# Side-chain preferences of a minibinder against a tick Spaetzle domain protein

The target is a Spaetzle domain-containing protein from ticks (Ixodoidea), and the sequence used may represent a single domain of it. The site comprises a set of strands, rich in tyrosine and leucine, together with the neighbouring loops.

Target sequence: MAFPVGPEPGYVRSAECCPSVTEAIQPLGGVSITGRILELYREPNATQRFYQTSCREQVKGRPCRYVRTKYESQSRCVQTYSYMYALVREFQSDGPWRLDYIRYRSGCSCQVRRSRGFPPVSLLGAGGGRP

Starting design: MKFQPIIFVPDPTATIVKENESFEEYKKRVTAYLKKIAKGKPLDLKDSDIKDMYEKNIAELKQ

Predicted structure:
Amino acid sequence: MAFPVGPEPGYVRSAECCPSVTEAIQPLGGVSITGRILELYREPNATQRFYQTSCREQVKGRPCRYVRTKYESQSRCVQTYSYMYALVREFQSDGPWRLDYIRYRSGCSCQVRRSRGFPPVSLLGAGGGRP
Amino acid sequence: MKFQPIIFVPDPTATIVKENESFEEYKKRVTAYLKKIAKGKPLDLKDSDIKDMYEKNIAELKQ
């Protein structure tokens, strides 16, 4: 049977396999591409915002919603990361500000792993995109 | 917002490449902006980072 004509009863919004939340934060520091913790430039009275999108706590690392039962144990909601340039410096330094890549939480993605007899090629780097 | 700027600054639109802007023009404009927001604090900007920003902006436009 094809889908019903018009919205189904009870449909309110689009469904998300991995619900997330986007929030603005003003962190004191960030993690660079090389793993260093660096001070982020902030204006006094800052309106500067650092937007991040995180998996909702209820789904983080848990099976994805709307996945067939037979794949449920092989699915999970994974926090993804990306990088953005920022002005940074070493903490406790009066040295110059410089540009560097800083990691931020960029979304929540459903990963479904099925064994196919091949070893996973990118399993170590799959947690969030690489820069 | 669908387009995401590649640098975290108070006004990211100041770092978006303009139509037909060369790298040298981009570098001059963006460096001036970064100096402005730094309000006289020391900056150590590498051309390679600014060039990477420029190239990413150009690639974004071609999608």
């Amino acid at each position: 049977m094809a889908f019903p004509v018009g919205p189904e009863p009870g449909y309110v919004r689009s469904a998300e396999c991995c619900p997330s939340v986007t929030e603005a934060i003003q962190p004191l520091g960030g993690v660079s591409i090389t793993g260093r913790i660096l001070e982020l430039y902030r204006e006094p009275n800052a309106t500067q915002r650092f937007y991040q999108t995180s998996c909702r706590e209820q789904v983080k690392g848990r099976p994805c919603r709307y996945v067939r039962t037979k794949y449920e144990s092989q699915s999970r909601c994974v926090q993804t990361y990306s990088y953005m340039y920022a002005l940074v410096r070493e903490f406790q330094s009066d040295g110059p500000w410089r540009l560097d890549y800083i990691r931020y939480r960029s979304g929540c993605s459903c990963q479904v792993r099925r064994s196919r007899g091949f070893p996973p090629v990118s399993l170590l780097g799959a947690g969030g995109g690489r820069p | 917002m669908k387009f995401q700027p590649i640098i975290f600054v108070p006004d990211p639109t100041a770092t978006i490449v303009k139509e037909n802007e060369s790298f040298e023009e981009y570098k001059k404009r963006v460096t001036a902006y970064l100096k402005k927001i730094a309000k006289g604090k020391p900056l150590d900007l590498k051309d390679s980072d600014i060039k990477d920003m420029y190239e990413k902006n150009i690639a974004e436009l071609k999608q």

The 63-residue binder meets this site with an extended N-terminal segment, two helices and the loop connecting them. All structures and binding effects described here are computed, and none is measured. Each variant is made from, and compared with, the best design so far, termed the reference. Mutations always refer to the binder.

## The N-terminal segment

Under I7L, predicted binding to the target is essentially unaffected. Binder I7 rests against target Y85, whereas the leucine contacts target F50 and M84 and forms a backbone hydrogen bond with Y85. One hydrophobic isomer appears to serve as well as the other, and the starting design remains the reference.

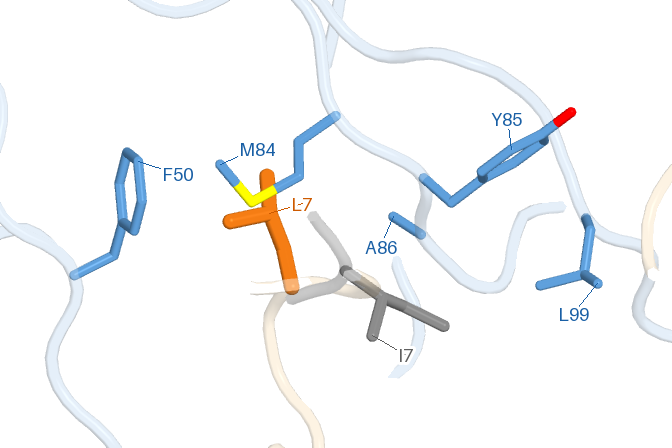
Mutation I7L beside target F50, M84, Y85, A86 and L99, with the old side chain in gray, the new one in orange and target residues in blue. Throughout, dashed lines are the polar contacts of just the one model drawn; the text counts only contacts that most of the models share.

## The connecting loop and helix 1

Predicted binding strength for the L43E variant is far lower than for the reference. Binder L43, in the connecting loop, lies against target W97, and with glutamate there the complex cannot be modelled reliably. A carboxylate is plausibly a poor substitute for a nonpolar group against the indole ring.

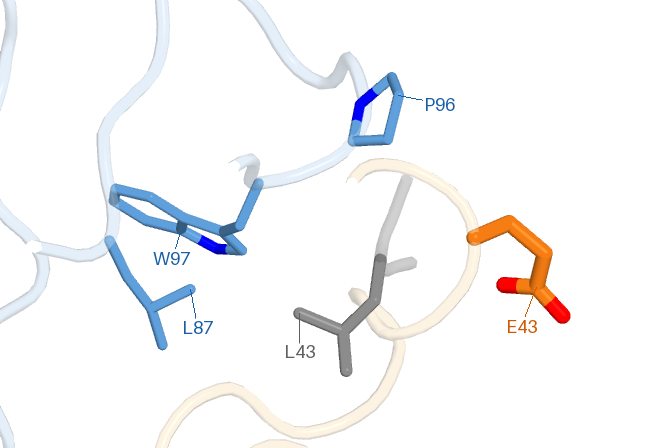
L43E laid onto the reference pose, with target L87, P96 and W97.

For binding to the target, L43A is predicted to be strongly detrimental. Again no dependable binding mode emerges. Because alanine adds no charge, the two results together suggest that the nonpolar bulk of leucine is what matters near target W97.

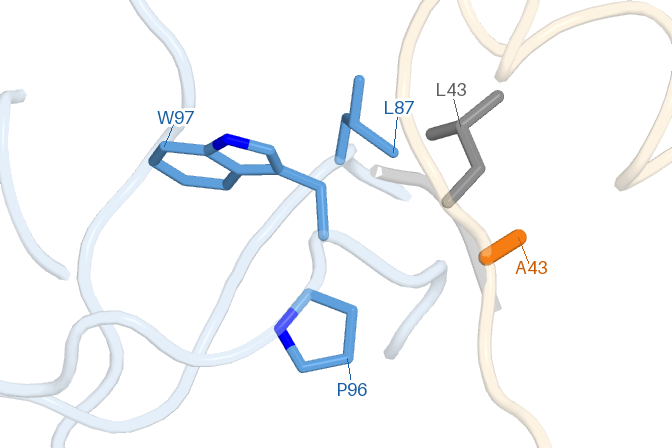
L43A with target L87, P96 and W97.

For the K41D variant, the computed affinity declines sharply. Binder K41, in the same loop, only grazes target Y41 and W97, yet the aspartate variant has no well-defined placement. Such light contacts do not explain the loss, although charge reversal near target E43 may contribute.

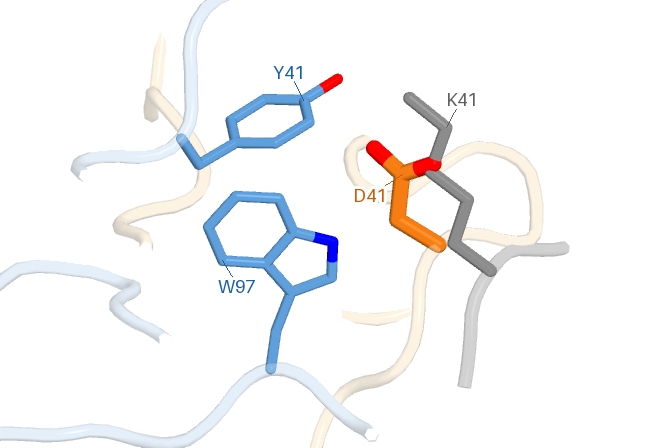
K41D laid onto the reference pose, with target Y41 and W97.

The I37V variant is predicted to bind the target better and becomes the reference. In helix 1, binder I37 contacts target L87 and hydrogen-bonds through its backbone to target Y41. Valine keeps that bond, while its side chain now rests on Y41. Binder A38 adds a backbone hydrogen bond to the same tyrosine, and binder L43 reaches target L87. Removing one carbon may let the end of the helix settle more closely around the tyrosine.

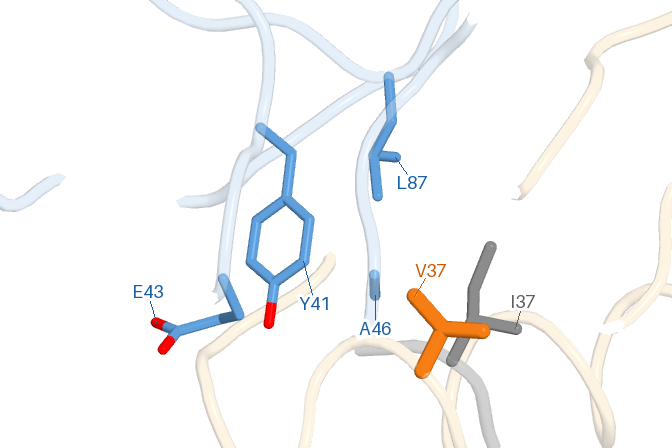
I37V with target Y41, E43, A46 and L87.

Under L34F, modelled binding is much worse. Binder L34, also in helix 1, sits against target L99, and the phenylalanine variant yields no trustworthy complex. Both side chains are hydrophobic, so the likely difficulty is fitting a larger, rigid ring into space suited to leucine.

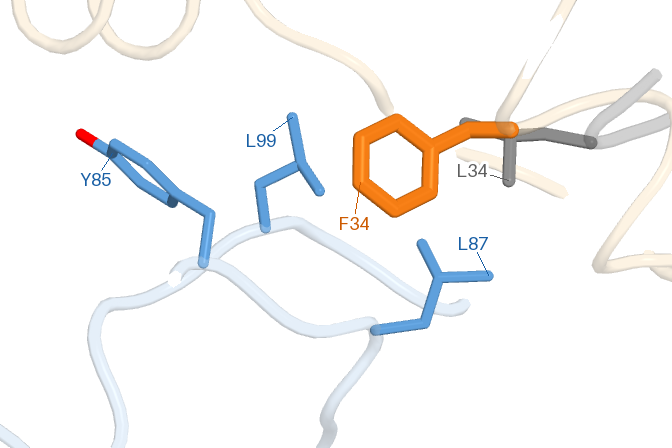
L34F with target Y85, L87 and L99.

## Contacts with the target loops and L99

Predicted binding strength for the V9T variant is about level with the reference. Binder V9, in the N-terminal segment, pairs its backbone with target T47 and leans on that residue. Threonine preserves the pairing and exchanges the nonpolar contact for a hydrogen bond, apparently an even trade here. Valine is retained.

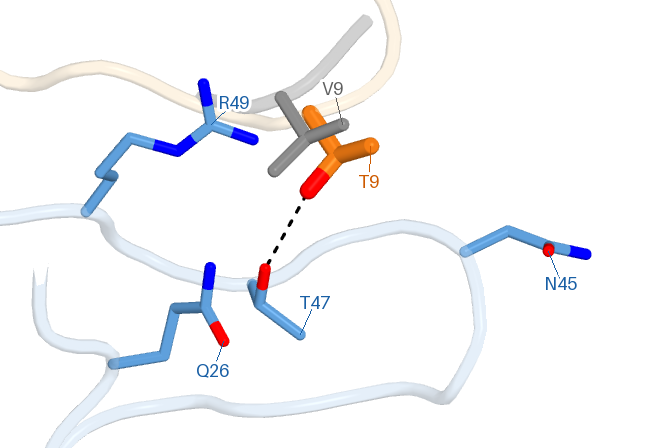
V9T with target Q26, N45, T47 and R49.

For binding to the target, L45V is predicted to be detrimental. Both leucine and valine at this connecting-loop position touch target L99. The losses occur elsewhere: binder I7 gives up its backbone bond with target R49 and its packing on R49 and Y51, despite new contacts from binder F8, P10 and K56. The shorter side chain may shift how the binder sits, although the local contacts do not show this.

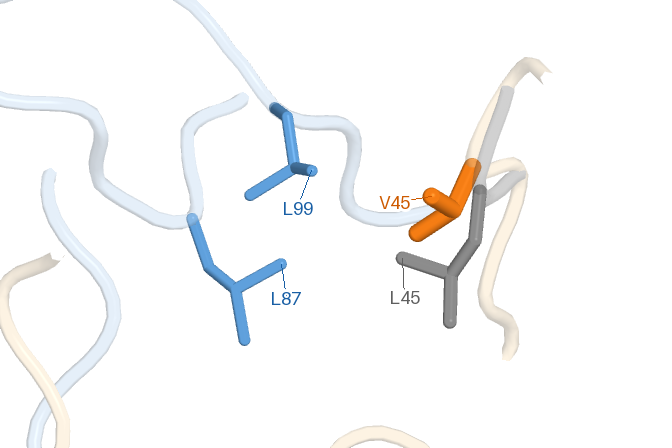
L45V with target L87 and L99.

For the I7Q+P10G+K39R+I58V variant, the computed affinity improves, and all four mutations are carried forward. Binder Q7 keeps the backbone pairing with target R49 and replaces isoleucine's packing on R49 and Y51 with a hydrogen bond to R49, for which an amide is well suited. Binder G10 loses proline's faint contact with target N45 and A46. Binder R39, like the lysine before it, merely brushes target Y41 and N45, and position 58 in helix 2 makes no lasting contact in either form. Binder I6 also gains target L87. The improvement cannot be assigned to any single mutation.

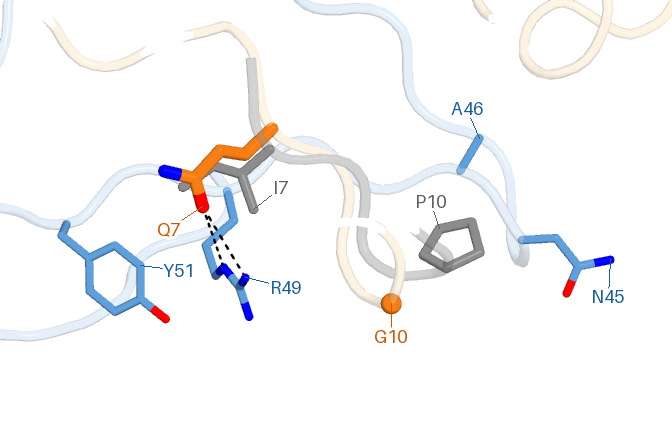
I7Q and P10G with target N45, A46, R49 and Y51.

## Positions spread across the interface

The F3W+Q7E+P12L+K56I variant is predicted to bind far more weakly. In the reference, binder F3 lies lightly against target Y85 and Y101, binder Q7 hydrogen-bonds to target R49, and binder P12 skims that arginine. Binder K56, in helix 2, both packs against and hydrogen-bonds to target Y101. Isoleucine cannot supply that bond, and tryptophan demands more room than phenylalanine, but the variant has no reliable structure and the cause remains unresolved.

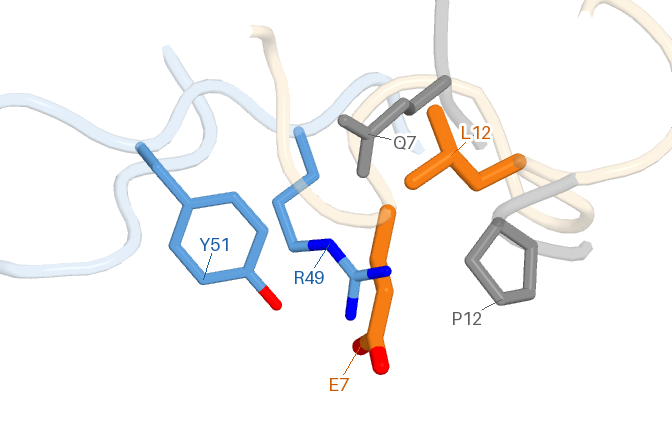
Q7E and P12L laid onto the reference pose, with target R49 and Y51.

Under V37A, predicted binding is worse. Alanine keeps the backbone hydrogen bond to target Y41 but no longer packs against it, and binder Q7 loses a hydrogen bond to target R49. Since valine outperforms both isoleucine and alanine, position 37 seems to favor an intermediate size.

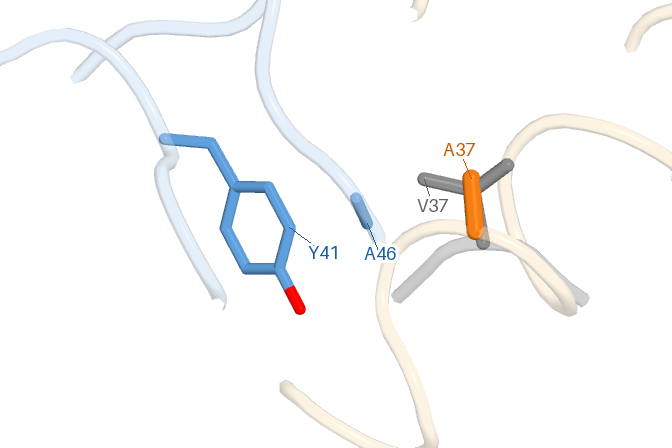
V37A with target Y41 and A46.

Modelled binding strength for the K41L variant falls far below that of the reference. In this reference, binder K41 forms a salt bridge with target E43. Leucine cannot do so, and the variant finds no convincing placement. Together with K41D, this suggests a need for positive charge at this position.

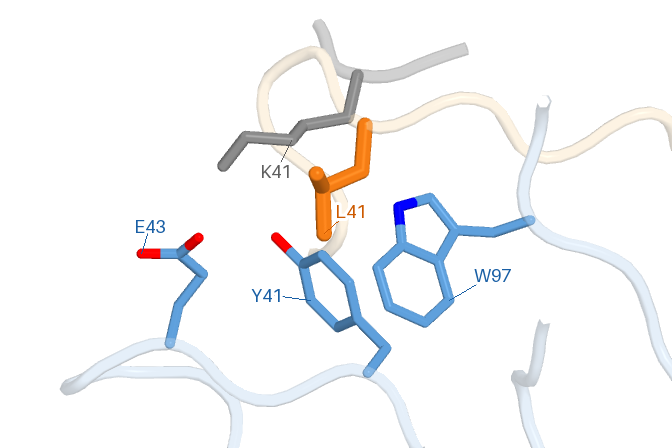
K41L laid onto the reference pose, with target Y41, E43 and W97.

For binding to the target, P12E+R39Y+K41R+D52S is predicted to be strongly detrimental. Several new contacts nevertheless look favorable. Binder E12 forms a salt bridge with target R49, and binder R41 keeps the bridge to target E43 while packing on target Y41 and W97. Binder Y39 only grazes target Y41. On the other side of the balance, binder S52 lacks aspartate's hydrogen bonds to target Y85 and Y101, binder Q7 loses a bond to target R49, and binder I6 leaves target L87. An added salt bridge evidently does not guarantee a better prediction.

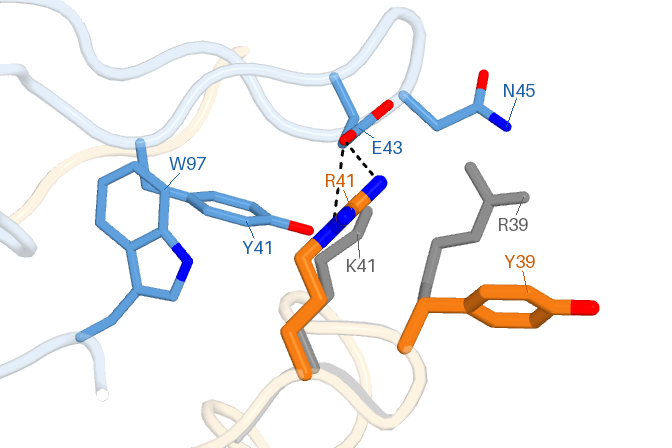
K41R and R39Y with target Y41, E43, N45 and W97.

## Helix 2 and the contact with target E43

For the D52S variant, the computed affinity holds steady. Binder D52, in helix 2, hydrogen-bonds to target Y85 and Y101. Serine retains the bond to Y101 and the packing on Y85, while binder M53 gains contact with target L99. A small polar side chain appears sufficient, so the negative charge seems dispensable. The reference keeps its aspartate.

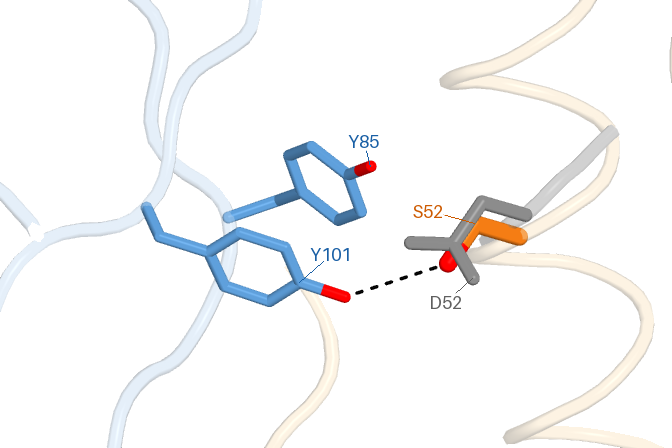
D52S with target Y85 and Y101.

The K41R variant is predicted to bind about as well as the reference, which retains lysine. Arginine maintains the salt bridge with target E43 and adds packing and a hydrogen bond at target Y41, although binder I6 and L34 lose contact with target Y85 and L99, respectively. Either cation seems adequate. As neither K41R nor D52S is harmful alone, the loss in the preceding combination probably involves P12E, R39Y or an interaction among its mutations.

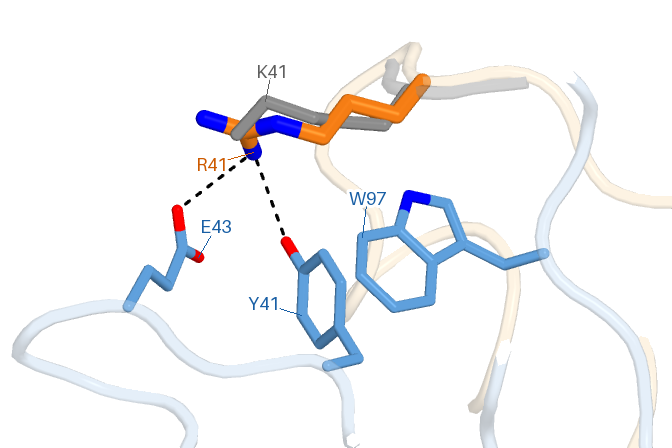
K41R with target Y41, E43 and W97.

## Side chains along the extended segment

Under F8Y, predicted binding is much worse. Binder F8 lies across target A46, T47 and Q48, and tyrosine keeps these contacts while adding a hydrogen bond to Q48. Its neighbours fare less well: binder V9 loses its backbone pairing with target T47, binder Q7 a bond to target R49, and binder I6 its contact with target L87. Accommodating the hydroxyl may displace the segment at a cost that one new bond cannot repay.

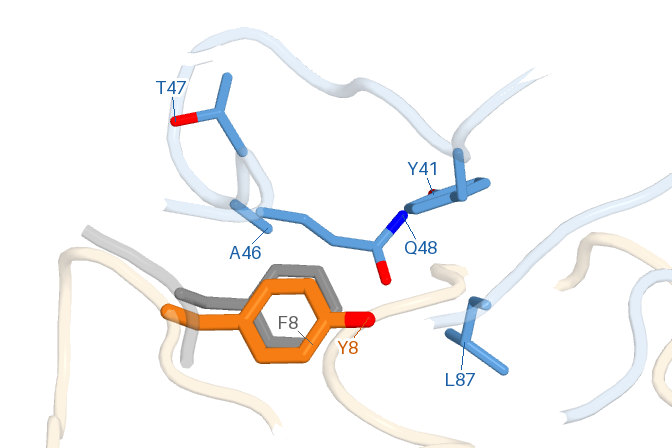
F8Y with target Y41, A46, T47, Q48 and L87.

Predicted binding strength for the F3Y variant is higher than for the reference, and the mutation is carried forward. Binder F3 makes only marginal contact with target Y85 and Y101, whereas the tyrosine packs against target Y83 and Y101. Binder I6 gains target L99 and binder Q7 gains target M84. The hydrogen bond from binder Q7 to target R49 and the packing of binder V37 on target Y41 both disappear, so neither seems essential. No hydrogen bond appears for the new hydroxyl, and the benefit probably reflects better seating of the ring.

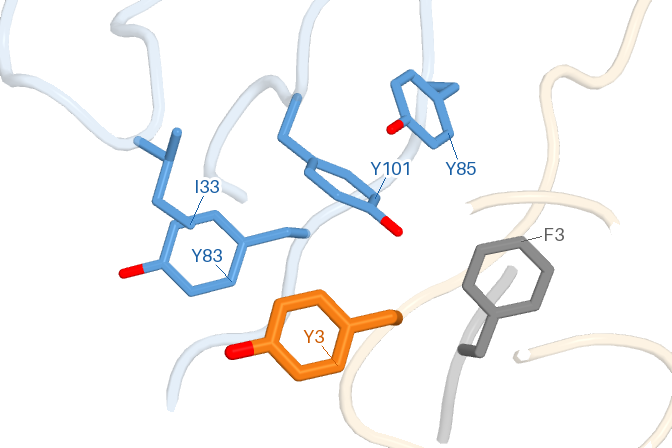
F3Y with target I33, Y83, Y85 and Y101.

For binding to the target, V9T on this newer reference is predicted to be detrimental. Threonine keeps the backbone pairing with target T47 and adds a hydrogen bond to its backbone, but loses valine's contact with target R49. Further along the segment, binder K2 loses its backbone bond with target Y83, and binder Q4 those with target Y83 and Y85, while finding other contacts. The same mutation was neutral earlier, so its effect appears to depend on the surrounding sequence and how the segment lies.

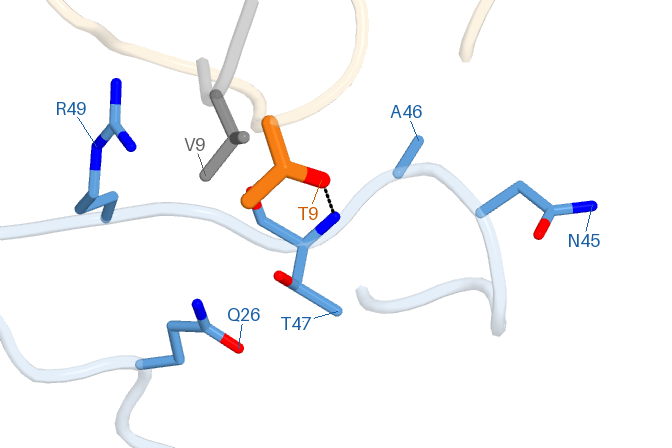
V9T with target Q26, N45, A46, T47 and R49.

## What the target asks of a binder

The best design is the F3Y variant, which differs from the start by F3Y+I7Q+P10G+I37V+K39R+I58V. Its predicted binding is far better than that of the starting design, and its interface is modelled with confidence.

Final design: MKYQPIQFVGDPTATIVKENESFEEYKKRVTAYLKKVARGKPLDLKDSDIKDMYEKNVAELKQ

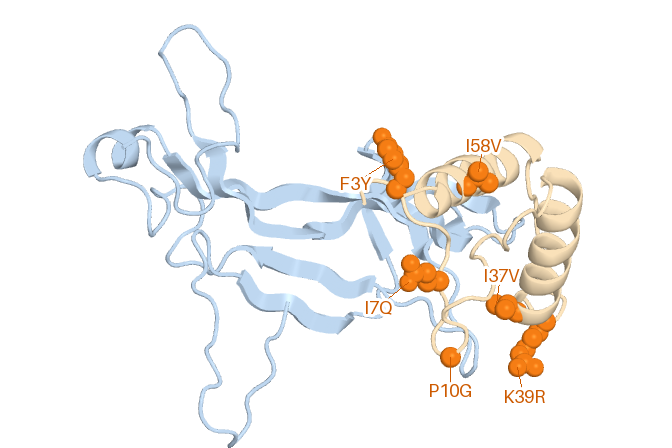
The final complex, with the target in pale blue, the binder in pale orange and side chains that differ from the start as orange spheres.

The predictions favor an extended N-terminal segment whose backbone pairs with the target, through binder K2 and Q4 at target Y83 and Y85, and through binder Q7 and V9 at target R49 and T47. Along it, they favor tyrosine at position 3, phenylalanine at 8 and valine at 9, with I6 covering target Y85, A86, L87 and L99.

Around target L87 and L99, the preferred residues are leucines at binder positions 34, 43 and 45. Position 37 does best with valine, its backbone and that of A38 bonding to target Y41. Position 41 calls for lysine or arginine opposite target E43. Binder P42 and D44 pair their backbones with target W97, while binder D49, D52 and M53 cover target Y85, with either aspartate or serine at 52 bonding to target Y101.

The predictions disfavor phenylalanine at binder position 34, alanine at 37, glutamate or alanine at 43, valine at 45 and loss of positive charge at 41. They also disfavor added hydroxyls at 8 and, in the final sequence, at 9, where a new hydrogen bond comes with the loss of backbone pairing.